Designing a minibinder for a Chloroflexota response regulatory domain

The binder covers a mostly helical surface of the target, a response regulatory domain-containing protein from Chloroflexota. Hydrophobic, polar and charged side chains lie close together there.

Target sequence: MNTSTQNIYQPTIMVIENEVSNRLLIERVLSTRGYRCISASNGRDALEMLDRERVDLVLTDLSMPVLDGYQTTQIIRARPGMQQVPIVAVTAFALNDEGEAARQIGCTEYLTKPFKPRQLLEVVERLLHRSA

Starting binder, 90 residues: SEREEKVSQIKYFLSFIFPDKEEREEAFEAVEEVANLEFLSRLIRFLINVFFEYIDASLALPDDEDDEYESAILSRAKREFRALQREDSQ

Here is the predicted structure of the unmutated complex.
């Protein structure tokens, strides 16, 4: 929907997560704040969506099986216009060697599983420069 | 396998609604014994709906007011999960 003020800026968040329960949970949390979500179950589908959609933030699971989250992130970051878009890595690992590797390939932030809904929103809103 | 995938998905949700280790392990064991795929799918749908309610409640209230409401949602989820397990064993 497009109204004069309410739809001037509706951030679009891409969610890349192959596990259905996690994807639905993330989509539900984001929808409570009016974010538009486009979701992919793997890196290939995510890349195809980026040919048609502009996104303001990417949430990606690093452990996806086909095109893993590291490879997906590298490819996303190489796309024109995506160098400054925040990419949040959703991972089962605390800050460790894999977290550092994710930062080296261009992830902006980490969110460890399991996370509370407010943790997700706090990260997203901070990276999109929106106040609660 | 499909069964193993569904069980794993259910355990993910159960880890959240059963924070007590002993209760959680008992719930895990109960789900591991379920062979009926349609029942496992019903459990998944039930748990997703519980989480939607929990998320909505968690984000609609200030942090200091939502703990009691969240706790009530989780307590109800525990009871309903156990009731569904009894139904399957019938």
């Amino acid at each position: 929907m497009n109204t004069s003020t309410q739809n001037i800026y509706q951030p679009t968040i891409m969610v890349i997560e192959n596990e259905v329960s996690n994807r639905l949970l993330i989509e539900r949390v984001l929808s409570t704040r009016g974010y538009r979500c486009i979701s992919a179950s793997n890196g290939r589908d995510a890349l195809e969506m980026l040919d048609r959609e502009r996104v303001d933030l990417v949430l990606t699971d690093l452990s996806m099986p086909v095109l893993d989250g590291y490879q997906t992130t590298q490819i996303i970051r190489a796309r024109p216009g995506m160098q400054q878009v925040p990419i949040v890595a959703v991972t089962a690992f605390a800050l460790n060697d894999e977290g550092e590797a994710a930062r080296q390939i261009g992830c902006t932030e980490y969110l460890t599983k399991p996370f509370k809904p407010r943790q997700l929103l706090e990260v997203v809103e901070r990276l999109l420069h929106r106040s609660a | 396998s499909e069964r193993e995938e569904k069980v794993s998905q259910i355990k993910y949700f159960l880890s959240f609604i059963f924070p007590d280790k002993e209760e959680r392990e008992e719930a895990f064991e109960a789900v591991e014994e379920v062979a009926n795929l349609e029942f496992l799918s019903r459990l998944i749908r039930f748990l997703i709906n519980v989480f939607f309610e929990y998320i909505d409640a968690s984000l609609a209230l200030p942090d200091d007011e939502d703990d009691e409401y969240e706790s009530a949602i989780l307590s109800r989820a525990k009871r309903e999960f156990r009731a569904l397990q009894r139904e399957d064993s019938q």

No binder here has been made or tested, and all structures and binding effects are predictions. Each design is built from, and compared with, the best so far, called the working design. Mutations are always in the binder.

1. Problem: Would swapping the starting binder for the D56E + L59Q variant improve predicted binding? Solution: No, it is a setback. Both mutations lie in helix 3, one lengthening an acid and the other making a hydrophobic residue polar. Neither binder can be placed reliably on the target, so contacts offer no explanation.

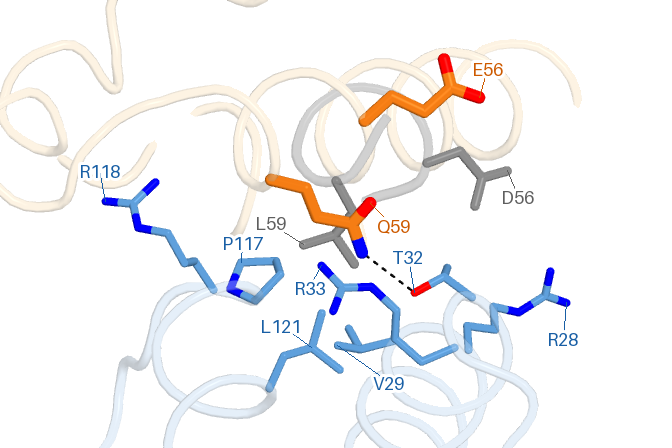
D56E + L59Q near target R28, T32, R118 and L121, with old side chains gray, new ones orange and target residues blue. Here and below, any dashes link polar atoms that lie close in one sampled model; the description keeps to bonds found in a majority of the models.

2. Problem: Can you tell whether D63E improves predicted affinity? Solution: Yes, it improves. The binder now takes a credible position on the target. The longer acid in helix 4 sits near target E122, a like charge, which does not explain the gain. D63E enters the working design.

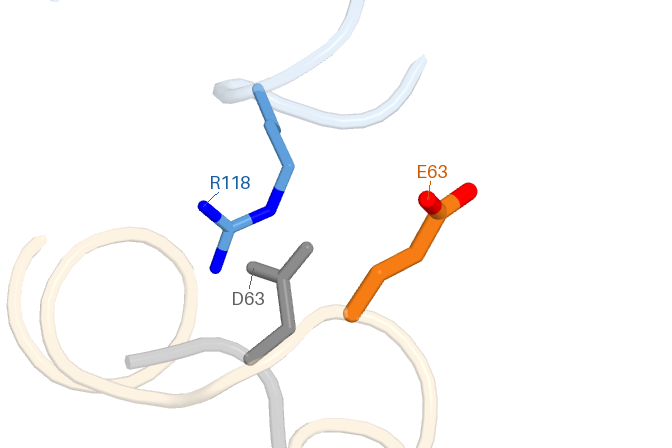
D63E beside target R118.

3. Problem: How is predicted binding affected by Q9R + L61E? Solution: Negatively. Binder Q9, in helix 1, grazes target V20 and S21, while the backbone of binder L61, in a loop, hydrogen-bonds to target R118. With both residues charged, the placement becomes uncertain, and either mutation could be responsible.

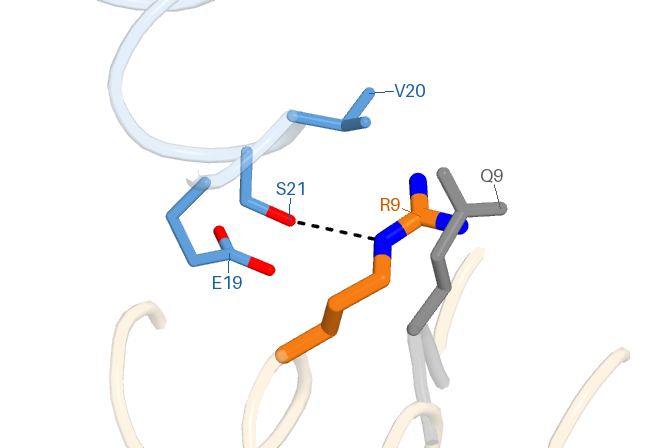
Q9R near target E19, V20 and S21.

4. Problem: Would the I48L + D66E variant be a predicted step up from the working design? Solution: No, it is a lateral change. In helix 3, binder residue 48 trades a light touch on target L24 for packing against L25. In helix 4, residue 66 moves its salt bridge from target K116 to R118. Binder Y12 also loses its hydrogen bond to target N22, so gains and losses may cancel. Neither mutation is adopted here.

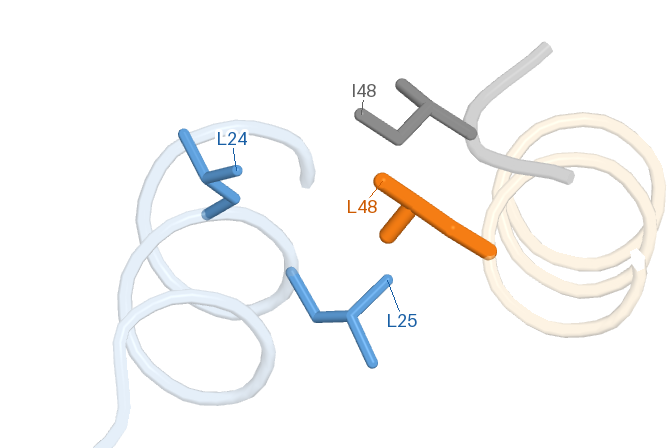
I48L near target L24 and L25.

5. Problem: Does L37P + P62S raise the expected affinity? Solution: No, it drops. Binder L37 has no lasting target contact, and the loop residue P62 only brushes target R118, yet the variant has no dependable docking position. Proline may disrupt helix 3, or serine may loosen the loop.

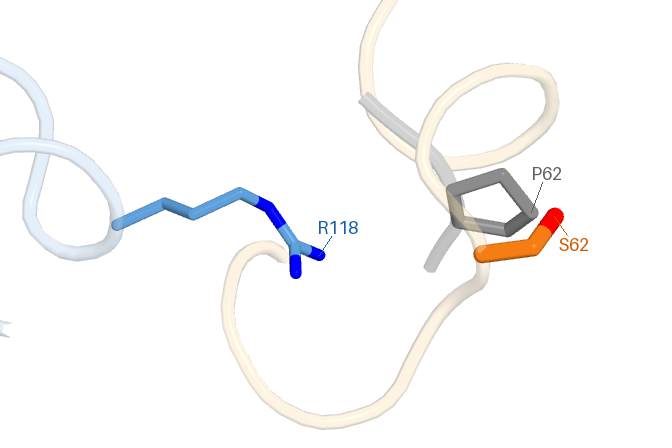
P62S beside target R118.

6. Problem: What does I48S + I55N do to modelled binding? Solution: It weakens it. In helix 3, binder I48 skims target L24, and I55 rests against target L25, R28, V29 and P117. The variant cannot be placed with confidence, perhaps because polar side chains suit this largely hydrophobic patch poorly.

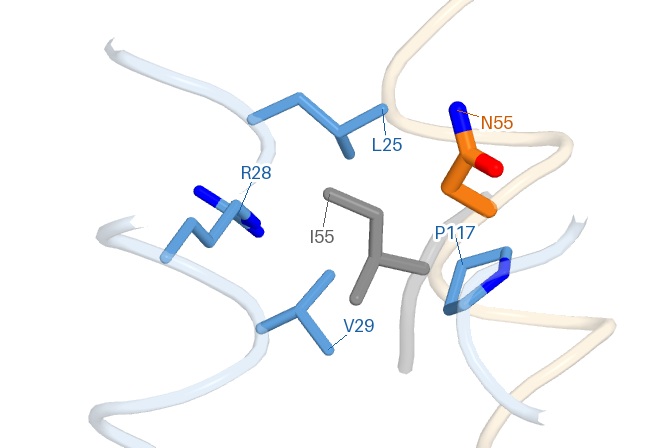
I55N among target L25, R28, V29 and P117.

7. Problem: Would moving to F16K + D66E improve predicted binding? Solution: Yes, it is a large improvement. In helix 1, binder F16 has no persistent target contact, whereas K16 just reaches target L25. Binder E66 gives up the aspartate's salt bridge to target K116 to pair with and lie against R118, while binder I55 loses target P117. D66E brings no net gain in design 4, which hints at a role for K16, but neither mutation is tried alone. Both join the working design.

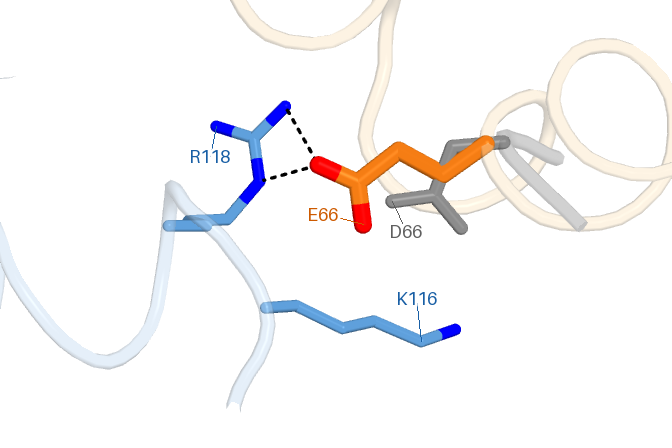
D66E near target K116 and R118.

8. Problem: Is affinity predicted to improve with S58W + E66W? Solution: No, it drops sharply. Binder residue 58, in helix 3, exchanges a backbone hydrogen bond to target R118 for packing against P117. W66 still touches R118 but cannot form a salt bridge. Binder L59 and L61 also lose R118, and binder D67 loses its salt bridge to target K116. The bulky rings probably displace this polar network.

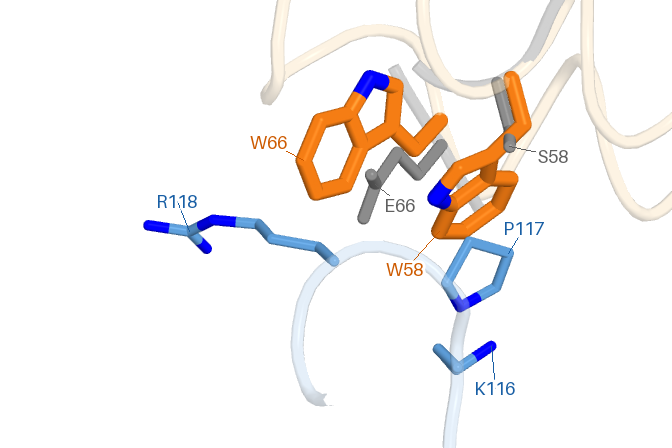
S58W + E66W around target K116, P117 and R118.

9. Problem: How does predicted binding respond to F51Y + I55V? Solution: Very negatively. In helix 3, binder residue 51 still meets target L25 but now carries a hydroxyl. The smaller V55 keeps target R28 and V29 and gains P117, but loses L25. Poorer hydrophobic cover of L25 may be the cost, through either mutation.

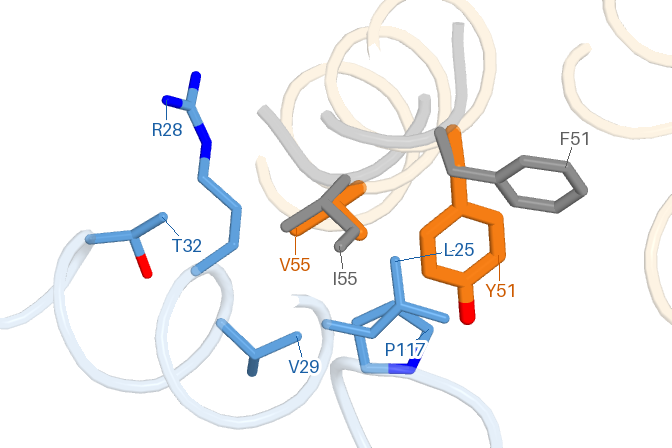
F51Y + I55V facing target L25, R28, V29 and P117.

10. Problem: Would replacing the working design with the I55K variant help predicted binding? Solution: No, it is a major setback. Binder I55 nestles against target L25, R28 and V29, and this mutation alone leaves the docking uncertain. Lysine probably fits badly because it brings a positive charge into a hydrophobic patch beside an arginine.

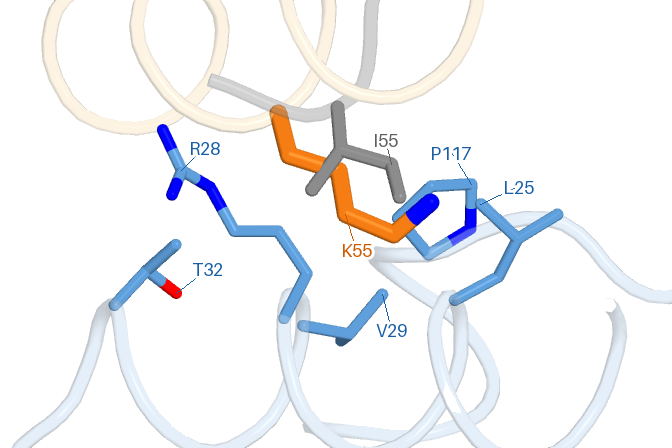
I55K laid onto the earlier design's pose, near target L25, R28 and V29.

11. Problem: Can you say whether Q9R + I55L improves computed affinity? Solution: No, it falls steeply. In the working design, binder Q9 lies against target V20 and hydrogen-bonds to S21, while I55 covers target L25, R28 and V29. The variant finds no reliable position. Leucine keeps the hydrophobicity, so its shape may matter, but Q9R also features in the setback of design 3 and could account for this one.

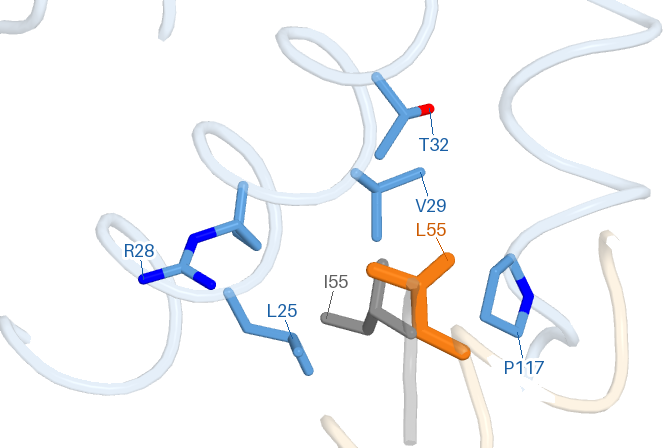
I55L near target L25, R28 and V29.

12. Problem: How is modelled binding affected by F52I + S58K? Solution: Very negatively. In helix 3, binder F52 presses against target L25 and R28, and the S58 backbone hydrogen-bonds to target R118. The variant has no trustworthy placement. Losing the broad ring may hurt, as may putting lysine near an arginine.

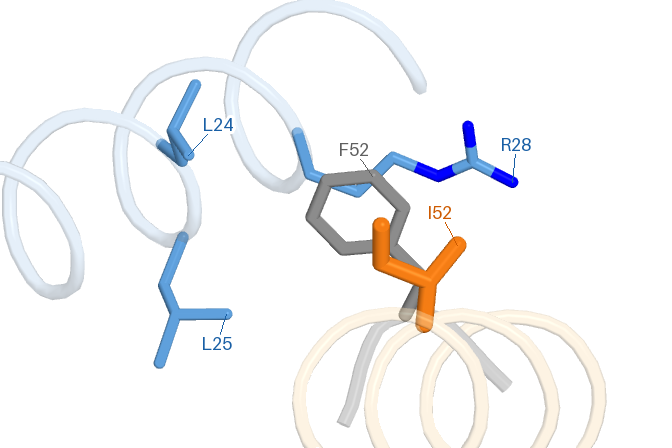
F52I laid onto the earlier design's pose, near target L24, L25 and R28.

13. Problem: Would the F52L + E63T variant be a predicted improvement? Solution: No, it is a large setback. Binder L52 retains target L25 and R28 with a smaller side chain. T63 removes the like charge near target E122, but only grazes R118, against which the glutamate packs. Binder F13 also loses target L25. Thinner packing at either site may outweigh any relief from repulsion.

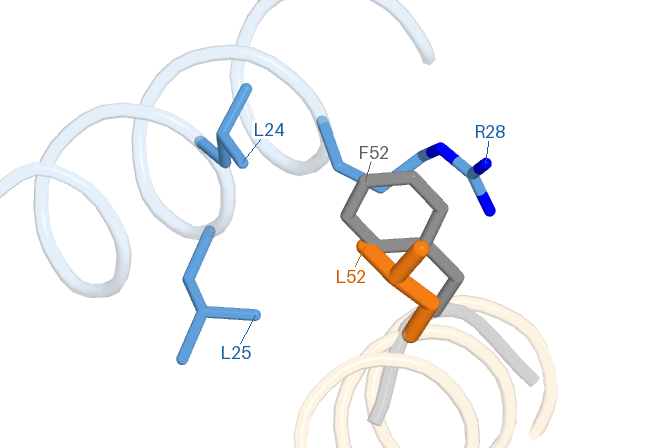
F52L facing target L24, L25 and R28.

14. Problem: Does F13L + I48L raise predicted affinity? Solution: Yes, it improves. In helix 1, binder residue 13 keeps target S21 and releases L25, while residue 48 moves from a faint contact with target L24 to packing against S21. Binder K16 now rests on target L25, and binder Y12 leaves it. The leucines may seat the helices better together, though neither can be credited alone. Both enter the working design.

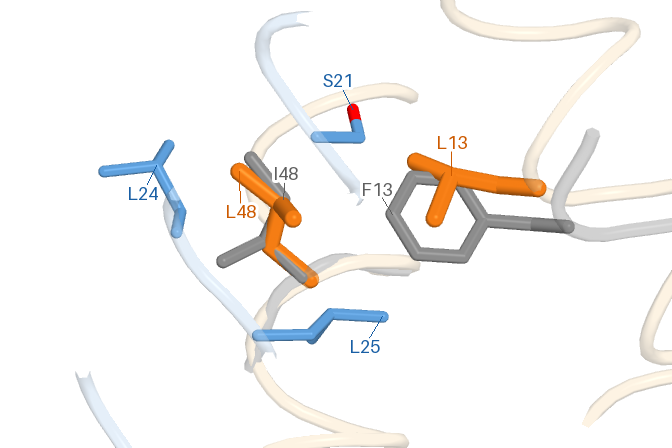
F13L + I48L near target S21, L24 and L25.

15. Problem: How does F28Y affect expected binding? Solution: It doesn't, really. Binder residue 28, in helix 2, makes no sustained target contact with either ring, so the added hydroxyl probably has little to act on. The working design keeps F28.

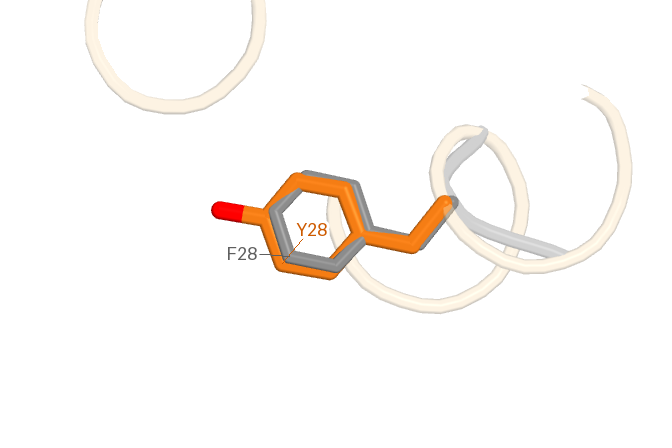
F28Y, with no target residue close enough to be drawn.

16. Problem: Would switching to Y12R + F51L improve predicted binding? Solution: No, it is a severe setback. In helix 1, binder Y12 lies across target E19, S21 and N22 and hydrogen-bonds to N22, whereas R12 keeps only E19, forming a salt bridge. L51 still meets target L25. Binder K16 gains a hydrogen bond to target N22, but Q9 loses target V20. The new polar bonds apparently cannot offset the loss of two aromatic rings.

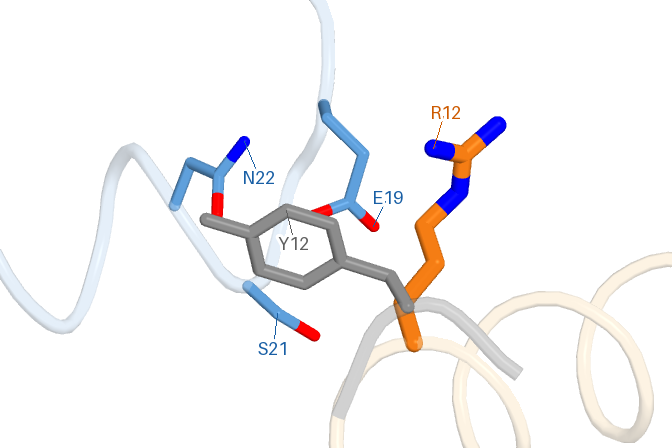
Y12R near target E19, S21 and N22.

The best overall is design 14, which carries F13L + F16K + I48L + D63E + D66E. It has a confidently modelled interface and is predicted to bind far better than the start.

Final binder: SEREEKVSQIKYLLSKIFPDKEEREEAFEAVEEVANLEFLSRLIRFLLNVFFEYIDASLALPEDEEDEYESAILSRAKREFRALQREDSQ

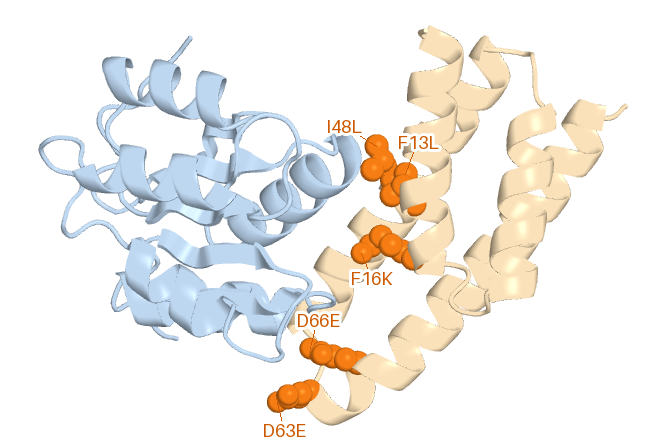
The final complex, with the target pale blue, the binder pale orange and side chains that differ from the start as orange spheres.

What does this target want? The predictions favor hydrophobic cover from helix 3 over target L24, L25, R28, V29 and P117, supplied by binder F51, F52, Y54 and I55. Binder L59 extends it to target T32 and L121, and binder D56 pairs with target R28. At target E19 through N22, they favor the hydrogen-bonding side chains of binder Q9 and Y12, with leucines at 13 and 48 against S21 and binder K16 lying on nearby L25.

Around target K116 and R118, the predictions favor acids: binder D67 pairs with K116, E66 pairs with R118, and E63 lies against R118 despite the nearby target E122. The backbone at binder 58 and 61 also holds R118.

They argue most directly against lysine at binder 55. With less certainty, since these mutations come in pairs, they also disfavor other replacements for I55, arginine at 9, loss of the rings at 12, 51 and 52, and bulky residues at 58 and 66.